Fitting a minibinder to a saposin domain

The surface this binder covers is a hydrophobic stretch running across several helices, edged by charged residues and an acidic loop. It belongs to a saposin B-type domain-containing protein from Strongyloidea. Every structure and outcome here reflects a prediction model's reading of the interface, with nothing measured in a lab.

Target sequence: MDYLCEFCNAVILKLKERQKAEANFEENMRDECWKYNQTDLDDGNVCELINKVALQRLKNDDAEKICIEEKMCPDKVKELKEKEEKEQKAKDEAERRKMEEEERKVNEEIESIKNEGARIEYEKRRKEEARRKSEKARISHVGNATGYDDTS

Starting minibinder, 93 residues: QDKDSGKKLRITFYDDKTGEIITLIVDEDFDISKIPEVFKDNPNITRIKIENLDDPDDSIEFKVNKKTRKKIAPLLFLFIRIYKKGDFSFLLQ

Modelled complex:
């Protein structure tokens, strides 16, 4: 279980409570942050949360908003937007694939029609050639001399 | 000052590969400078658990990664500062 968001909210809410109750809150927080910064952390300024949470933000902003901006809570609006975009892209891809499949089927049908047309044209040429050979043979027959009288 | 309840916290730092790294007991005498030291000395922390020793059900646990590490250290520092000045409960989580 990961309760980082809840932890951030609890701390910020308590800071808001203390800000209202303590006359020297701002001075006390800066003093504690200064002490912490003297410890020489290799991860940079460890009072970064305090530095980014201006006292006006602490007073005026919801703890959840602050914690979202500090990346300790998920941004549900942004996540919903990203999920909707993913779903739309998936729908678009599915539709594109469907359209590509339909186009492929159409192209296969066109190619089959072309092949049938080529087959029909080939048969037409063969019939015409056979007709011309038959006509030529008829003409040759008419030109033969007749030498039959008898024999026998 | 505010309450003499004897409330104590136990903060345990873990590495998922090796288990428990270090345990700190936070009482009235706790030196808050130990928080940055633990993070400096232990770059492989992946999980932190905070337990109220006076109320075992009042606890919280969260993961630590590269992105959150820099923010968790000061957040834990602030938490301990607030805790030492007054009551703090996780039961509403």
């Amino acid at each position: 279980m990961d309760y980082l968001c809840e932890f951030c909210n609890a701390v910020i809410l308590k800071l808001k409570e203390r800000q209202k109750a303590e006359a020297n809150f701002e001075e006390n927080m800066r003093d504690e942050c200064w002490k912490y910064n003297q410890t020489d952390l290799d991860d940079g300024n460890v009072c970064e949360l305090i530095n980014k949470v201006a006292l006006q933000r602490l007073k005026n902003d919801d703890a959840e908003k602050i914690c979202i901006e500090e990346k300790m809570c998920p941004d549900k609006v942004k996540e919903l937007k990203e999920k909707e975009e993913k779903e739309q892209k998936a729908k678009d891809e599915a539709e594109r694939r469907k359209m590509e499949e339909e186009e492929r089927k159409v192209n296969e049908e066109i190619e089959s029609i072309k092949n049938e047309g080529a087959r029909i044209e080939y048969e037409k040429r063969r019939k015409e050639e056979a007709r011309r050979k038959s006509e030529k043979a008829r003409i040759s027959h008419v030109g033969n001399a007749t030498g039959y009288d008898d024999t026998s | 000052q505010d309450k003499d309840s004897g409330k104590k916290l136990r903060i345990t730092f873990y590495d998922d590969k090796t288990g428990e790294i270090i345990t700190l007991i936070v009482d009235e005498d706790f030196d808050i400078s130990k928080i940055p030291e633990v993070f400096k000395d232990n770059p492989n922390i992946t999980r932190i658990k905070i337990e109220n020793l006076d109320d075992p059900d009042d606890s919280i646990e969260f993961k630590v990664n590269k992105k959150t590490r820099k923010k968790i250290a000061p957040l834990l520092f602030l938490f301990i500062r607030i805790y030492k000045k007054g009551d703090f409960s996780f039961l509403l989580q």

The binder's second helix lies on this surface, with L75 and F79 against target F7 and V11. Its fourth strand supplies F62 and a backbone hydrogen bond from E61 to target Y3. Each design is compared with its parent, the best design so far.

With I32→L/E37→Q/P74→A/G86→F, predicted binding is improved. Binder L32 and F86 make new contacts with target Y36 and R18, respectively, while Q37 has no steady partner. Position 74 trades target V46 for L49, and removing its proline may steady the second helix. No substitution can be credited alone, and all four enter the new parent.

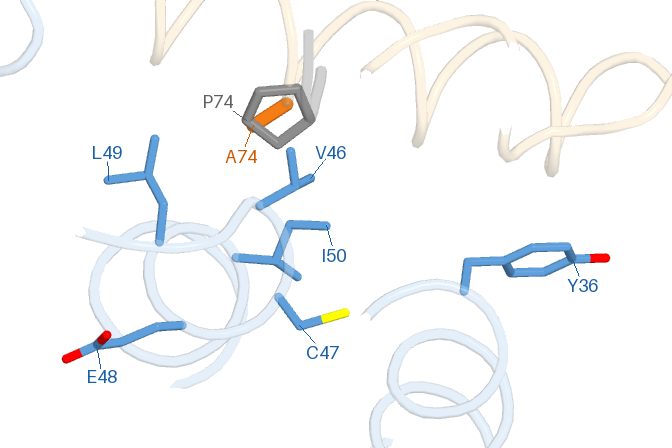
P74→A near target V46, L49 and I50, with the old side chain gray, the new one orange and target residues blue. Dashes in these pictures mark polar contacts in a single prediction; only those that persist from model to model count as bonds in the text.

F62→A/L76→I scores far below the parent. Binder F62 rests on target L4 and F7, whereas alanine touches Y3 and F7. Binder I76 also meets target F7, but the pose shifts and the strand loses its hydrogen bonds to target D2 and Y3. The ring may help hold that strand in place.

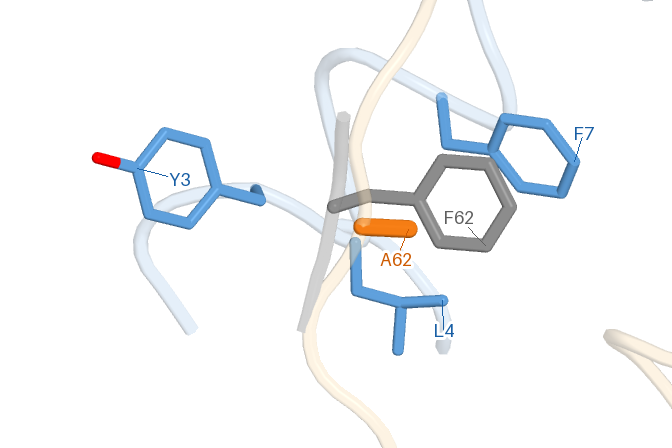
F62→A beside target Y3, L4 and F7, with the old binder laid onto the new pose.

F62→W/K71→Y is predicted to impair binding severely. No reliable pose emerges, so explanations are tentative. Tryptophan may crowd target L4 and F7, and tyrosine cannot keep the lysine's salt bridge to target E70.

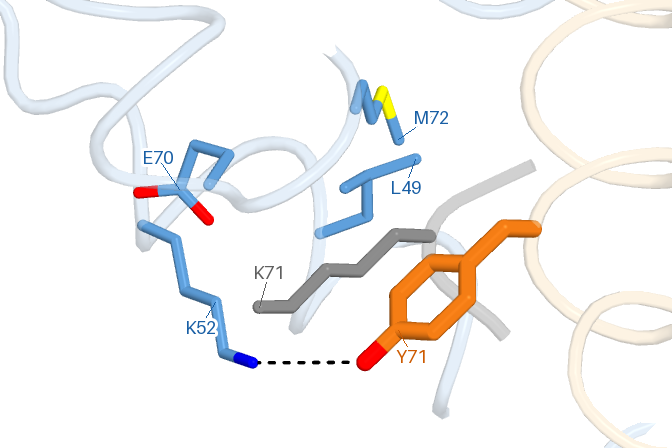
K71→Y with target L49, K52, E70 and M72.

L32→A/I60→L/K63→R/A74→I leaves predicted binding essentially unchanged, and the parent stays. Binder A32 lets go of target Y36, while the larger I74 picks up that residue and target V46, perhaps an even trade. Both strand positions keep their partners.

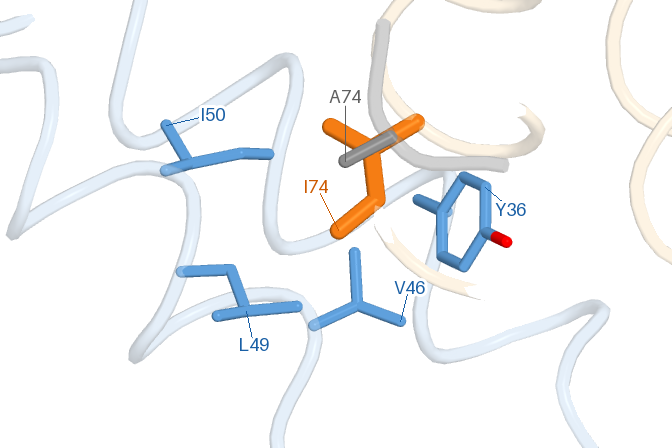
A74→I among target Y36, V46, L49 and I50.

Predicted binding is sharply reduced by L76→P/F79→M/F88→M, and the binder cannot be placed with confidence. Proline probably disrupts the second helix. Flexible methionines also replace the rings that met target F7 and V11 from position 79 and target K14 from position 88.

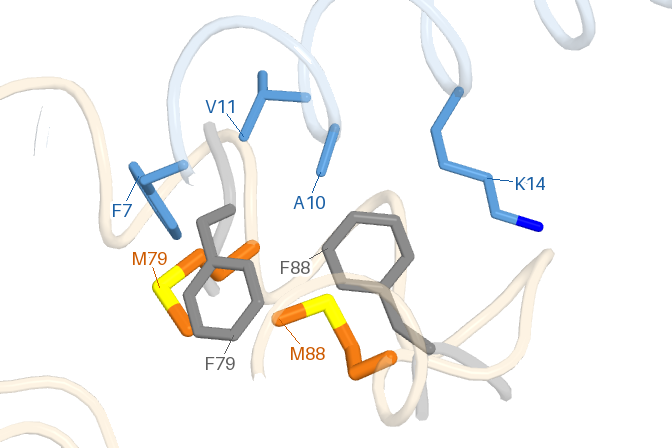
F79→M/F88→M with target F7, A10, V11 and K14.

K63→S/T68→L/R81→L scores above the parent and replaces it. Position 81, in the second helix, gives up a salt bridge to target E32 but extends its packing to target C33 and Y36, suggesting that this patch suits a nonpolar side chain. Binder S63 adds a hydrogen bond to target D2, and L68 settles against target K71. Any of these could contribute.

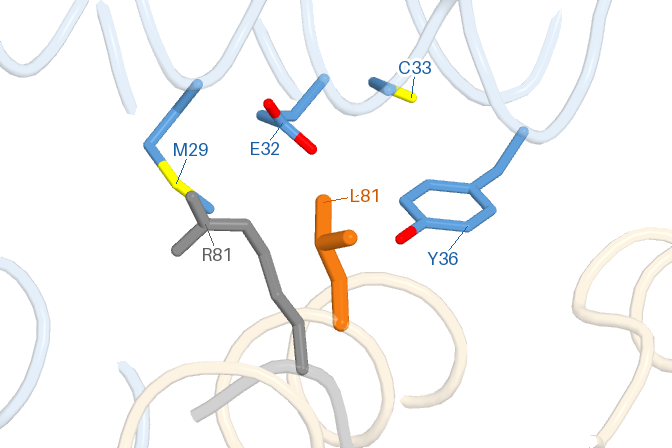
R81→L beside target M29, E32, C33 and Y36.

E61→M/F77→N/F79→N/F86→D is predicted to impair binding. Binder M61 keeps the backbone bond, but position 77 loses target C33, V46 and I50, position 79 loses target V11, and D86 only grazes target R18. Small polar side chains probably leave uncovered a surface that the rings buried.

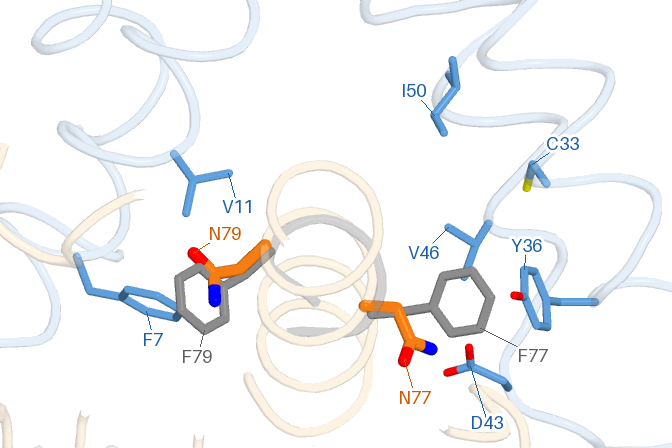
F77→N/F79→N with target F7, V11, C33, V46 and I50.

E28→K/I82→L scores level with the parent and is not kept. Binder loop position 28 has no stable contact either way. In the second helix, L82 retains target K14 and L15 and adds target M29, while binder L81 loses target C33.

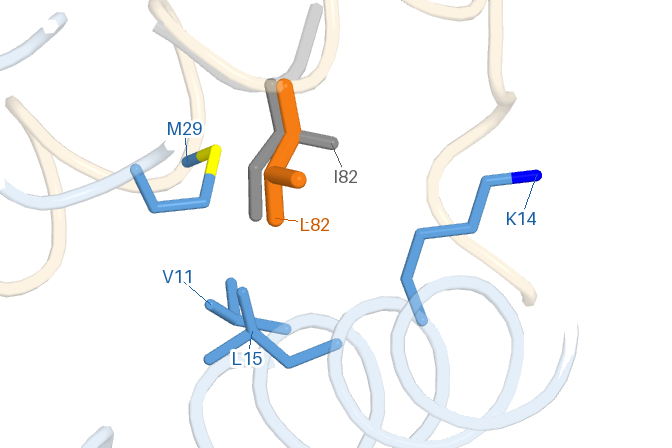
I82→L near target V11, K14, L15 and M29.

With E61→Y/L76→G, predicted binding is greatly reduced, and there is no dependable pose to inspect. In the parent, E61 bonds to target Y3 through its backbone and L76 only brushes target F7. Those contacts explain little, although glycine may destabilize the binder's helix.

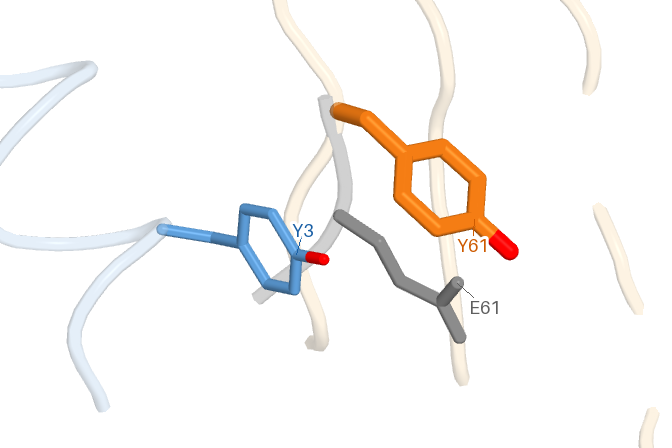
E61→Y beside target Y3.

I72→F/F77→A/F79→L/K85→R scores far below the parent. Binder F72 loses target M72, and A77 gives up the patch around target C33 and I50, though L79 keeps its partners. Binder R85 forms a salt bridge with target E32 but sits near the like-charged target R18. The pose shifts and the backbone bond to target Y3 disappears, possibly because the helix packs less well.

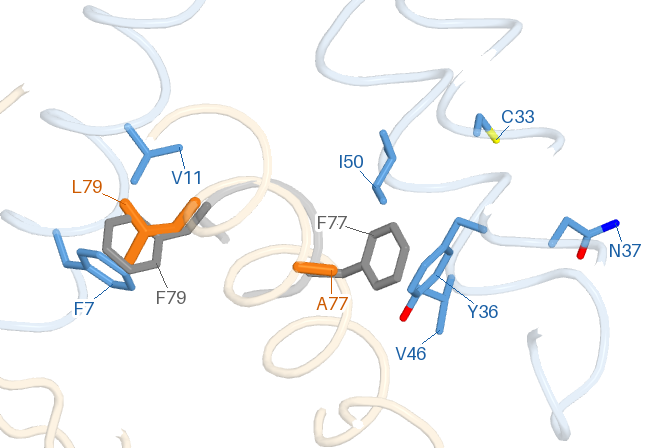
F77→A/F79→L with target F7, V11, C33, Y36 and I50.

Predicted binding is about the same after D41→K/I80→V/L92→F, so the parent stands. This fits the structure, since none of these binder positions steadily touches the target before or after.

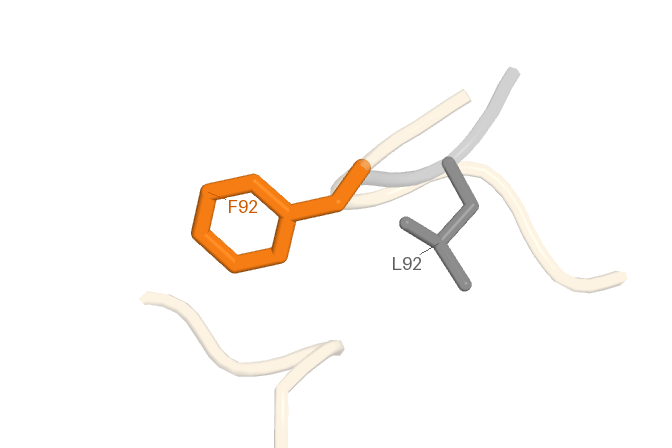
L92→F, with no target residue close enough to draw.

I22→T/F86→Y scores on a par with the parent and is set aside. Binder position 22 stays out of contact. At loop position 86, tyrosine keeps a ring against target R18 and exchanges packing on target F25 for a hydrogen bond to target E22, apparently at little cost or benefit.

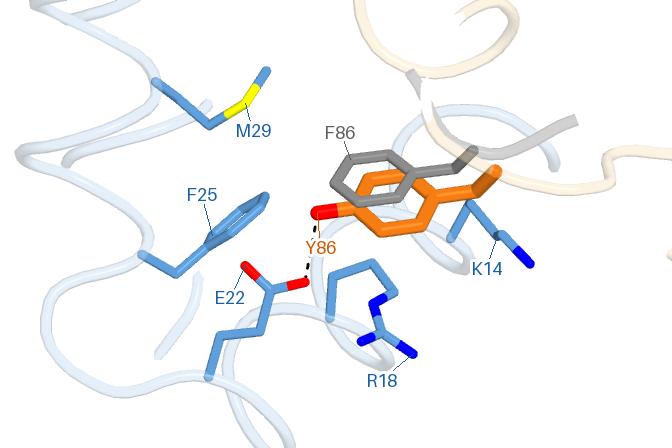
F86→Y near target K14, R18, E22 and F25.

E61→R/F62→W/L75→V/F86→L is predicted to impair binding heavily, leaving no trustworthy pose. The parent's L75 nestles among target F7, C8, V11 and M72, and valine is both shorter and less suited to a helix. Tryptophan at binder position 62 is another suspect, since both designs carrying it lack a reliable pose.

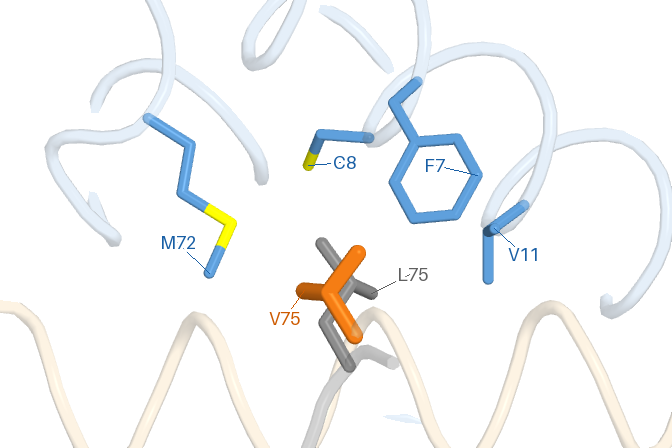
L75→V among target F7, C8, V11 and M72.

K70→V/K71→R/L78→F/F79→S leaves predicted binding roughly unchanged and is not carried forward. Binder V70 packs along the target loop around D43, R71 adds a hydrogen bond to the backbone of target E70, and F78 moves toward target M29 and C33. These contacts may offset the loss of target V11 by binder S79.

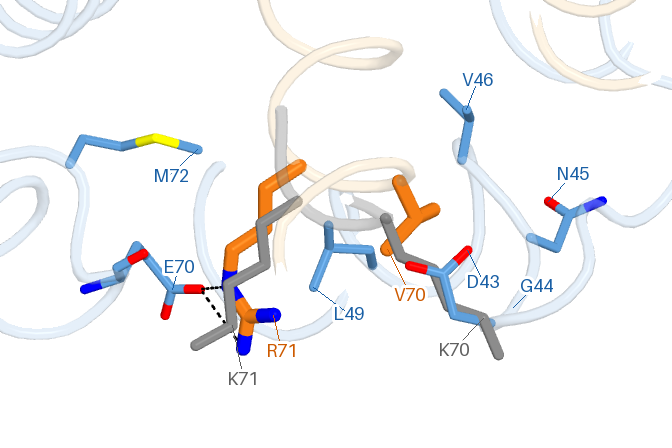
K70→V/K71→R with target D43, V46, L49, E70 and M72.

I82→L/L92→F is predicted to improve binding and becomes the parent. Binder L82 adds target R18 to K14 and L15, while F92 has no steady partner. In the binder's first helix, S33 and F39 reach target Y36 and L41. Each substitution appeared earlier in a design that made no difference, and the contacts do not clearly explain why this pairing does better.

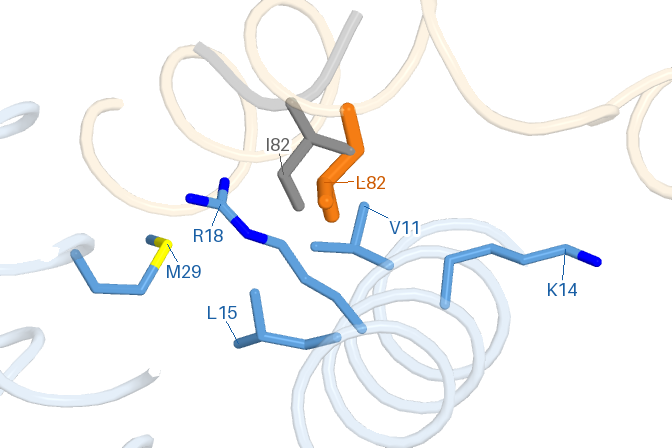
I82→L beside target K14, L15, R18 and M29.

Predicted binding is strongly reduced with E61→P/F77→K/F88→H. Binder K77 swaps packing on target C33 and Y36 for hydrogen bonds to target N37 and G44, and H88 loses target A10 and K14. The modelled backbone bond to target Y3 survives the proline, so lost aromatic packing is a plausible cause.

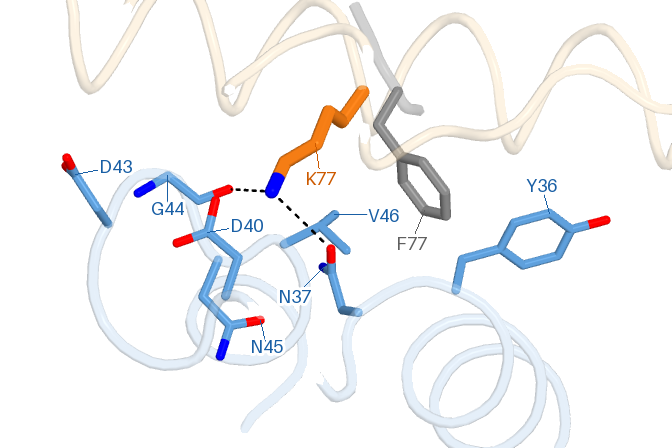
K77 replacing F77 (F77→K) near target Y36, N37, G44 and V46.

D41→K/F86→H scores below the parent. Binder F86 lies against target K14, E17 and R18, and the more polar histidine holds none of them. Binder position 41 makes no steady contact, and its lysine was tolerated earlier, so position 86 is the likelier cause.

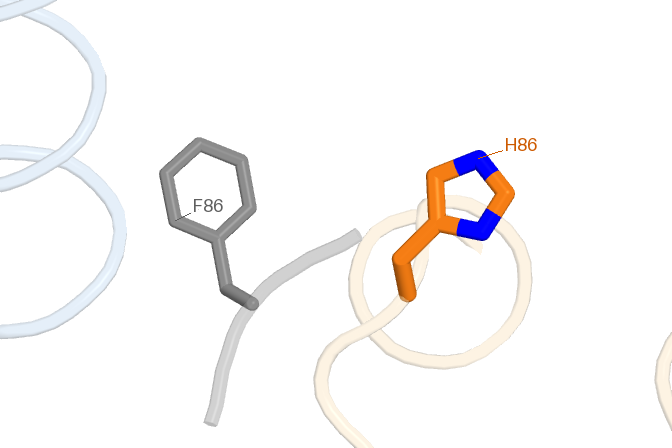
F86→H with the old binder laid onto the new pose and no target residue close enough to draw.

The best design overall carries I32→L/E37→Q/K63→S/T68→L/P74→A/R81→L/I82→L/G86→F/L92→F. It scores far above the start, with a confidently predicted interface.

Final sequence: QDKDSGKKLRITFYDDKTGEIITLIVDEDFDLSKIPQVFKDNPNITRIKIENLDDPDDSIEFSVNKKLRKKIAALLFLFILLYKKFDFSFLFQ

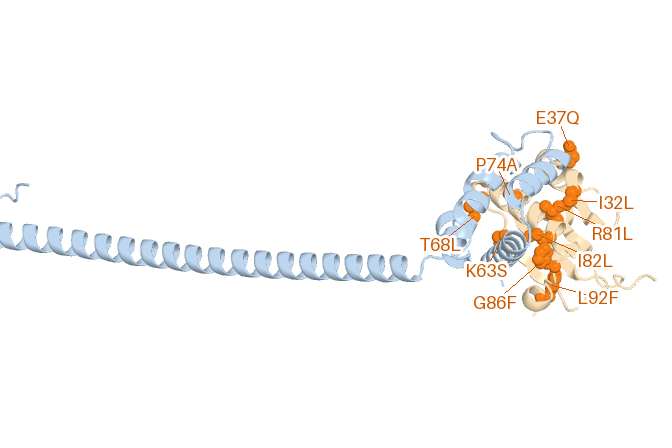
The final complex, with the target pale blue, the binder pale orange and side chains that differ from the start as orange spheres.

Against this target, the predictions favor a helix with a broad hydrophobic face. That means leucine at binder position 75 over target F7 and V11, a bulky nonpolar residue at 78, phenylalanine at 77 by target C33 and Y36, and leucines at 81 and 82. Every design replacing F77 scores lower, though always with other substitutions present, whereas F79 can be lost in a design that gains contacts elsewhere.

Beside the helix, they favor a strand hydrogen bonded to target D2 and Y3, with phenylalanine at binder position 62. In the loop after the helix, phenylalanine or tyrosine at 86 and phenylalanine at 88 appear to suit the long side chains of target R18 and K14. The predictions argue against alanine or tryptophan at 62, proline or glycine at 76, and charged or small polar replacements for the rings at 77, 86 and 88.